Q: The target is a polyketide cyclase: MGEAELDLQRTIKAPIADVFDRLADVEGHNTWLPRKGSIRRSSRTTSPGPTGVGTTYEDSTLFGKAPGEVVTFDRPERLVYHWWQKAPWGATLAEGWPGYTLTSVGERETLVRHQAQLKTYGIYGTATPVMKRIALRERNAVLDALEASFRES

The starting binder is a nanobody, numbered sequentially rather than by an antibody scheme: QVQLVESGGGLVQAGGSLTLSCVASGRTSSIIVMGWFRQAPGKEREFVAAISSKGGSTNYADSVKGRFTISRDDAKNTVYLQMNSLKPEETAVYYCAARVIILTPDDIEVLTYWGQGTQVTVSS

Modelled complex:
Amino acid sequence: MGEAELDLQRTIKAPIADVFDRLADVEGHNTWLPRKGSIRRSSRTTSPGPTGVGTTYEDSTLFGKAPGEVVTFDRPERLVYHWWQKAPWGATLAEGWPGYTLTSVGERETLVRHQAQLKTYGIYGTATPVMKRIALRERNAVLDALEASFRES
Amino acid sequence: QVQLVESGGGLVQAGGSLTLSCVASGRTSSIIVMGWFRQAPGKEREFVAAISSKGGSTNYADSVKGRFTISRDDAKNTVYLQMNSLKPEETAVYYCAARVIILTPDDIEVLTYWGQGTQVTVSS
Repeated sequence: MGEAELDLQRTIKAPIADVFDRLADVEGHNTWLPRKGSIRRSSRTTSPGPTGVGTTYEDSTLFGKAPGEVVTFDRPERLVYHWWQKAPWGATLAEGWPGYTLTSVGERETLVRHQAQLKTYGIYGTATPVMKRIALRERNAVLDALEASFRES
Repeated sequence: QVQLVESGGGLVQAGGSLTLSCVASGRTSSIIVMGWFRQAPGKEREFVAAISSKGGSTNYADSVKGRFTISRDDAKNTVYLQMNSLKPEETAVYYCAARVIILTPDDIEVLTYWGQGTQVTVSS
């Protein structure tokens, strides 16, 4: 088993509630997250009702399907997802907890702290360094795209 | 690019043994895991065994645990599948596979390369 942790920060020029809602809109991710440079291809909600703790979703990724759920939903300040990457080569390849903590630092300025944990299992445990590099690129791309999405709208 | 070539298939009586080999060539440094799949006539391809490209970590389908052993020889870029106590239902084409991750400055590619397959026939 391998483990990796990420801790990134970005100031986004938007109100805290707007930033939270964009991060929390699972299917909305398809509209503003880039596909190039990312393992994620699309996301869909698989549970009914408004987004909150227990909302489930499924990502389509370069490694295959990754089901997930919302495990923390403290609007507008704290959002944590939990996902499992299955692999056709048996067993879970990885699971992760991308999390966001938001702090208002001005009327239209939000500090986003993006913390994520990654666990890799079995035959993929020795690939942890490359999986960490992929995760780091992915999490930075999320923050870049989030920032850009508020400049364009 | 990665090429995979299987060998070692053939006919064996139930309870017998075979060793399959898979030689990898090309951009083998990008391989993170290699493994074996099998496909019986009229069935979907199913996972058999996999081994990490480093560290020797392995995974097996439940149906073959204790009877099959996957191993590798890094000097020869070769992965082996030792199959013992073979059963007639294990008659299939066995495919070698390699999962490759390529990181470029601008993109990520996750690719799976497949061999052409080798026939294993287990007679009752």

How does it sit?

A: Its framework and first two CDR loops gather around target W89, I123 and Y124. CDR3 lays hydrophobic side chains against target L62, F63, V130 and I134, and its backbone hydrogen-bonds to target R137. All structures and binding changes here are computed, with no measurement to confirm them.

Q: Each trial mutates the best binder so far, the template. What does D to E at position 107 do?

A: Predicted binding is about the same, so the template stays. This CDR3 residue keeps its backbone hydrogen bond to target R137 but loses a bond to the backbone of target G37, which seems dispensable.

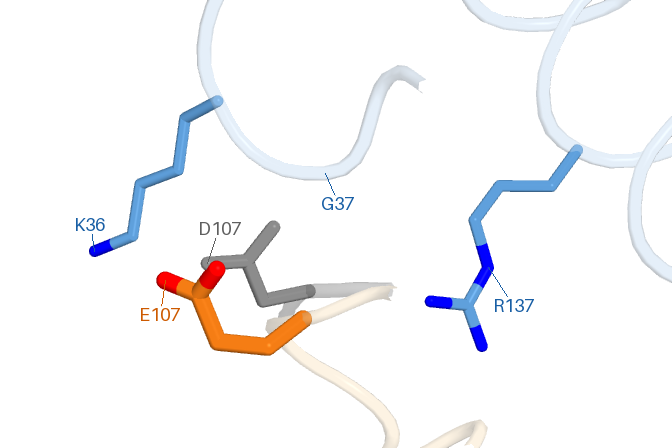
D to E at position 107, with the old side chain gray, the new one orange, and target K36, G37 and R137 blue. In every panel, a dashed line is a polar contact in that particular model; the discussion ignores those that don't recur across predictions.

Q: What about A to G at position 97 with R to L at position 99?

A: The pair is predicted to bind better and becomes the template. The pose shifts, and both CDR3 residues leave target W89: L99 packs against target I123 and Y124, while G97 grazes I123. Binder V33 trades target W89 and Y124 for T126 and A127. Leucine plausibly suits this hydrophobic patch better than charged arginine, though this trial cannot separate the mutations.

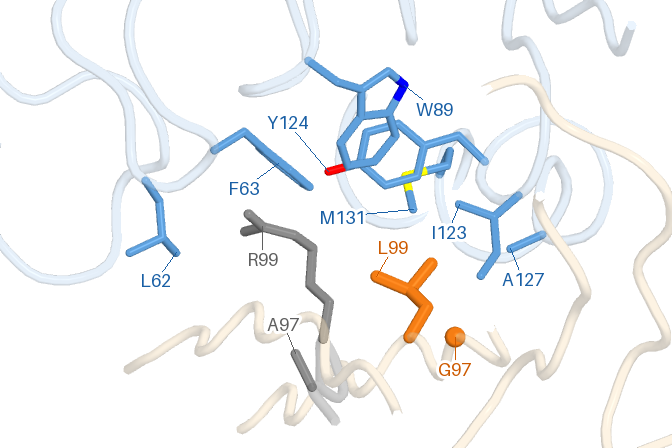
R to L at position 99 and A to G at position 97, with target W89, I123 and Y124.

Q: And L to V at position 99?

A: That is predicted to be harmful. Valine still meets target I123 and Y124, but binder V33 and A50 lose target T126. The shorter side chain may change how its neighbors settle against the helix.

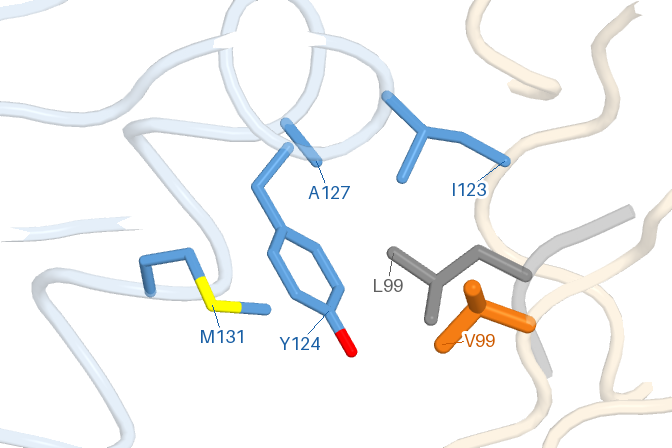
L to V at position 99, with target I123, Y124, A127 and M131.

Q: L to E at position 99?

A: This design is predicted to bind worse. Glutamate touches target W89 and hydrogen-bonds to Y124, but gives up I123, and binder V33 and A50 again lose target T126. The new bond probably cannot repay the cost of putting a charge in hydrophobic surroundings.

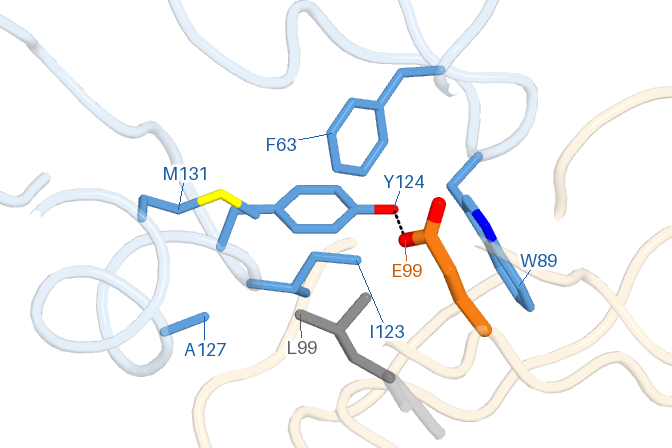
L to E at position 99, with target W89, I123 and Y124.

Q: How does E to M at position 109 fare?

A: It is predicted to be harmless, with no gain. Neither side chain at this CDR3 position holds a steady contact with the target.

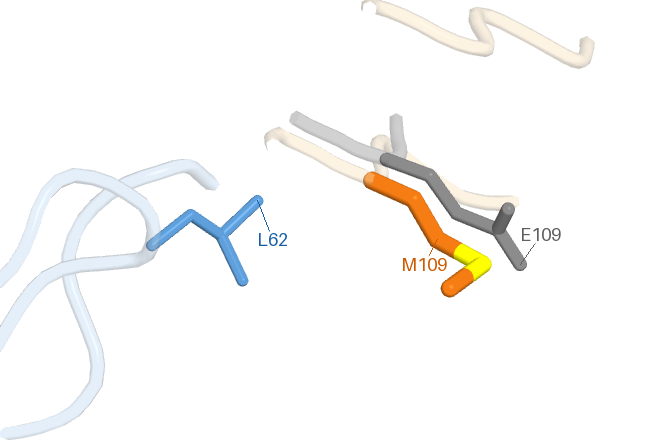
E to M at position 109, with target L62.

Q: G to W at position 97, together with V to I at position 110?

A: Together they are predicted to be harmful. W97 rests on target I123, and I110 reaches target L62 as well as F63. However, binder V33 loses target I123 and T126, and framework R45 loses target W89. Added bulk may displace these contacts, but neither mutation can be blamed alone.

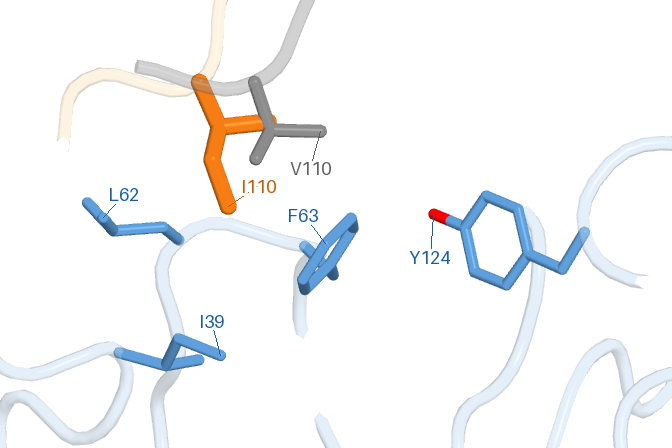
V to I at position 110, with target L62 and F63.

Q: What happens with N to W at position 59?

A: The nanobody is predicted to bind worse. In CDR2, asparagine lightly brushes target M1, G122, G125 and T126, whereas tryptophan settles on G122 in a shifted pose. Binder V33 loses target T126 and A127, and binder F37 loses target I123, suggesting that the large ring fits only at their expense.

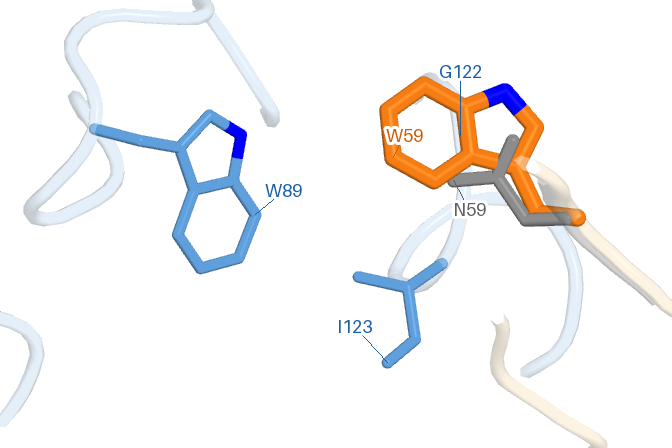
N to W at position 59, with the old binder laid onto the new pose beside target W89, G122 and I123.

Q: A to S at position 50?

A: Little change is predicted. Serine keeps this CDR2 position against target T126 and adds a hydrogen bond to it, perhaps only replacing bonds otherwise made to water.

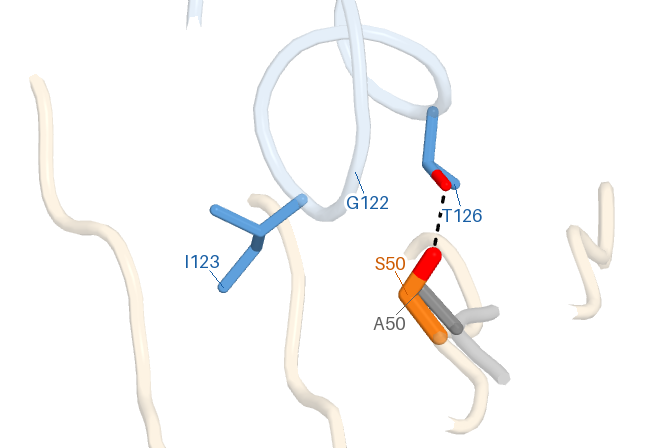
A to S at position 50, with target G122, I123 and T126.

Q: E to L at position 109?

A: The mutation is predicted to be neutral. Like glutamate, leucine finds no lasting partner on the target.

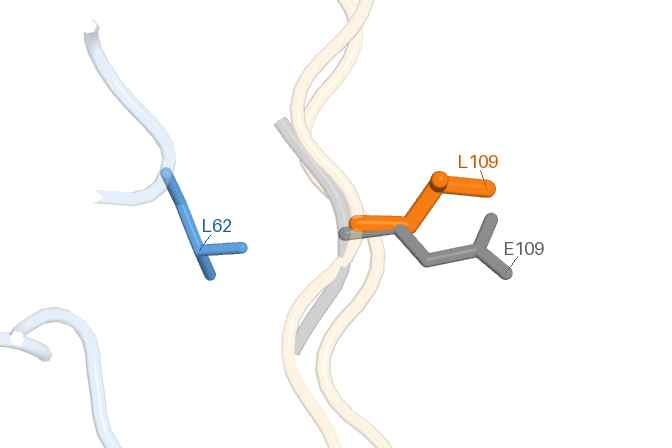
E to L at position 109, with target L62.

Q: What of L to W at position 99 with L to R at position 103?

A: This pair is predicted to bind far worse. In the template, L99 contacts target I123 and Y124, and L103 lies against target R137. The mutant has no reliable pose, so its contacts are unknown. Crowding at 99 and charge repulsion at 103 are both possible.

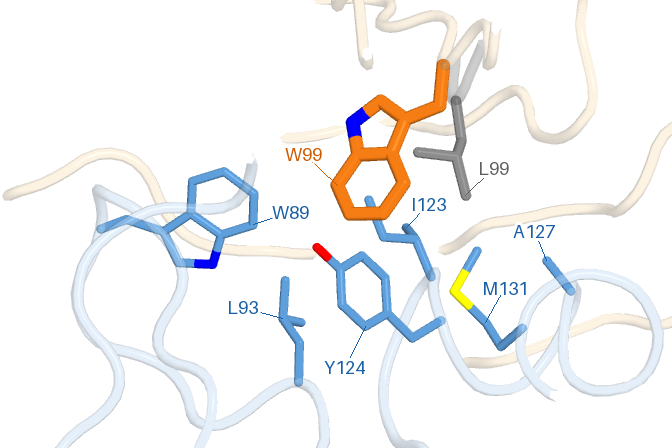
L to W at position 99, with target W89, I123 and Y124.

Q: S to I at position 57 and N to S at position 59?

A: They are predicted to be harmless, and the template stays. Position 57 skims target T126 either way, and S59 keeps only faint contact with target G122 and T126. Both seem peripheral.

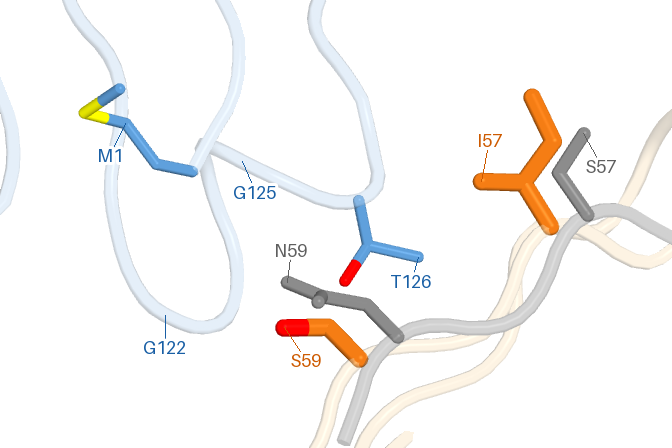
N to S at position 59 and S to I at position 57, with target G122 and T126.

Q: L to Y at position 99 with E to R at position 109?

A: The combination is predicted to be very harmful. No dependable pose emerges to explain it. Since L99 sits against target I123 and Y124 while E109 has no steady contact, the bulky tyrosine is the likelier cause, though it is not tested alone.

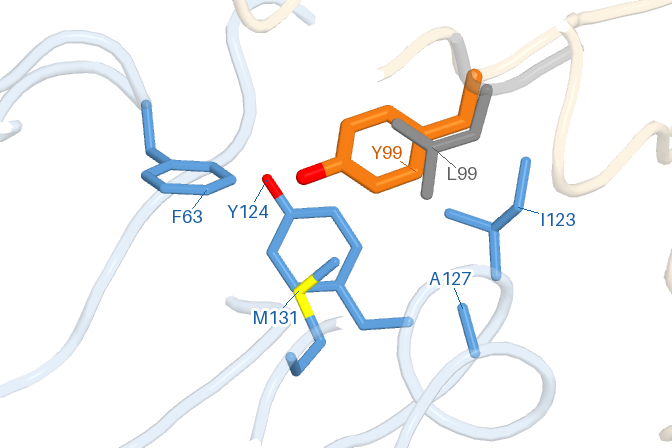
L to Y at position 99, with target F63, I123 and Y124.

Q: And E to F at position 109?

A: Predicted binding holds level. The aromatic ring, like the glutamate it replaces, makes no stable contact with the target.

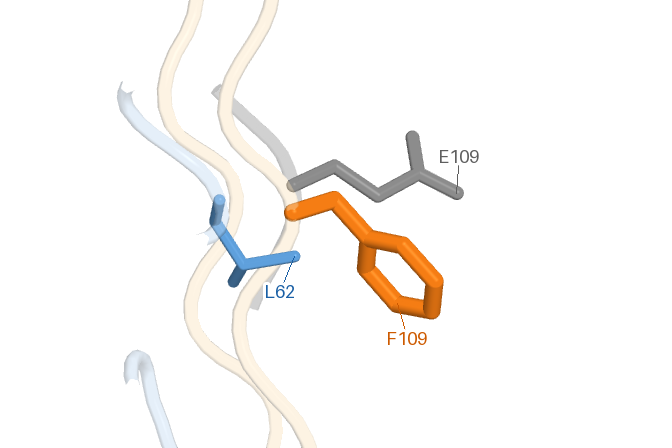
E to F at position 109, with target L62.

Q: T to D at position 104 with L to D at position 111?

A: This design is predicted to bind better and becomes the template. D104 keeps threonine's backbone hydrogen bond to target R137, position 111 still lacks steady contact, and binder I108 gains target I39. Negative charge near that arginine, or a more polar residue at 111, might help, but the contacts do not settle it.

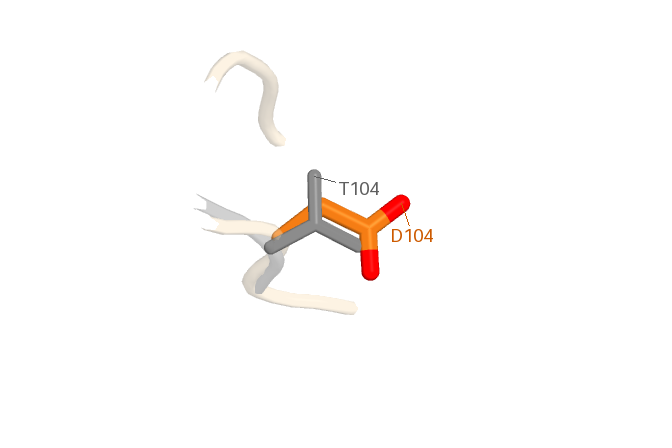
T to D at position 104, with no target residue close enough to draw.

Q: I to H at position 51 with P to D at position 105?

A: The predicted effect is neutral, so neither is kept. Position 51 still grazes target T126, and the backbone at 105 still bonds to target R137. Binder D104 and D107 lose their backbone bonds to that arginine without evident net cost.

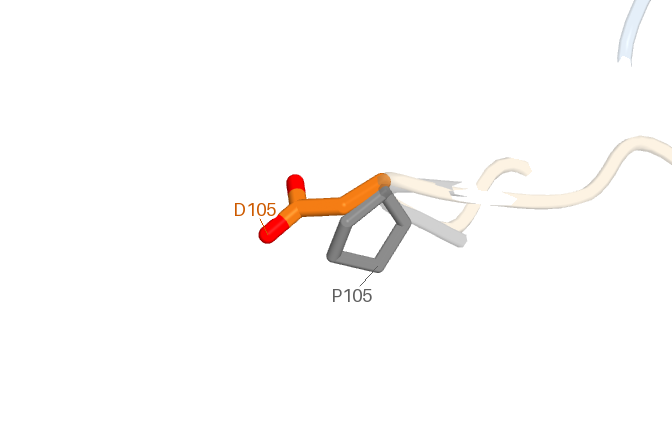
P to D at position 105, with no target residue close enough to draw.

Q: G to A at position 97?

A: Restoring alanine is predicted to be helpful, and it enters the template. Both residues only brush target I123, so contacts do not explain the gain; alanine may steady the base of CDR3. This suggests that L99 drives the earlier paired improvement.

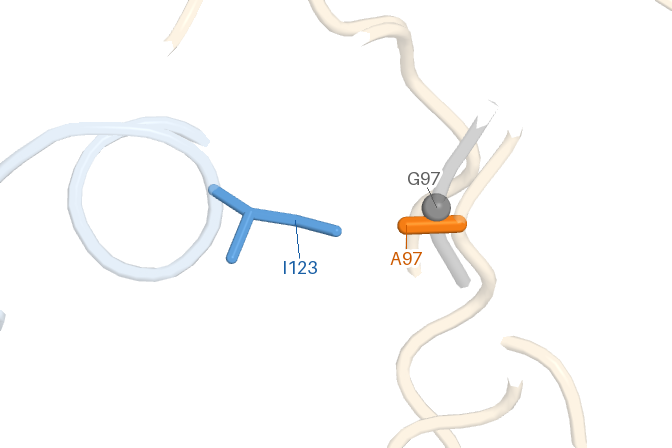
G to A at position 97, with target I123.

Q: Which design is best overall?

A: The one carrying R to L at position 99, T to D at position 104 and L to D at position 111: QVQLVESGGGLVQAGGSLTLSCVASGRTSSIIVMGWFRQAPGKEREFVAAISSKGGSTNYADSVKGRFTISRDDAKNTVYLQMNSLKPEETAVYYCAALVIILDPDDIEVDTYWGQGTQVTVSS

It is predicted to bind far better than the start, with moderate confidence in the modelled interface.

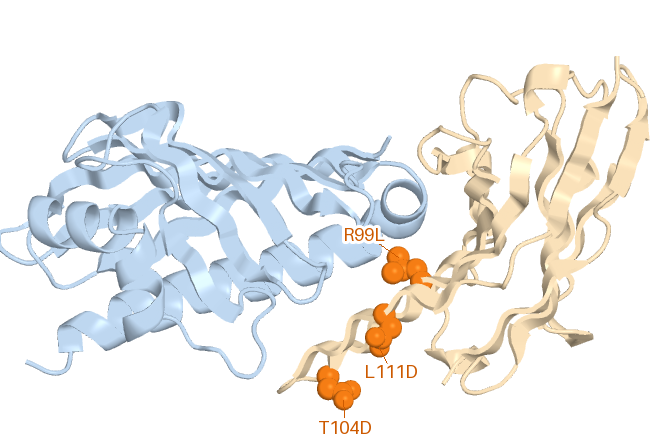
The final complex, with the target pale blue, the binder pale orange, and side chains that differ from the start as orange spheres.

Q: What does this target want from a binder?

A: The predictions favor a medium-sized hydrophobic side chain at binder position 99, against target I123 and Y124. Leucine beats shorter valine and charged glutamate, and both pairs that put an aromatic there fare far worse.

Around it, binder V33 and A50 meet target T126, while F37, R45 and W114 surround target W89. The binder's hydrophobic I101, L103, I108 and V110 cover target L62, F63 and the helix from V130 to R137, and the CDR3 backbone hydrogen-bonds to that arginine.

The predictions also favor alanine over glycine at binder position 97, and aspartates at 104 and 111 as a pair. Hydrophobic residues at 109 add nothing. Tryptophan at 59 is disfavored, as is added bulk at 97 and 110 together, and a recurring warning sign is binder V33 losing contact with target T126.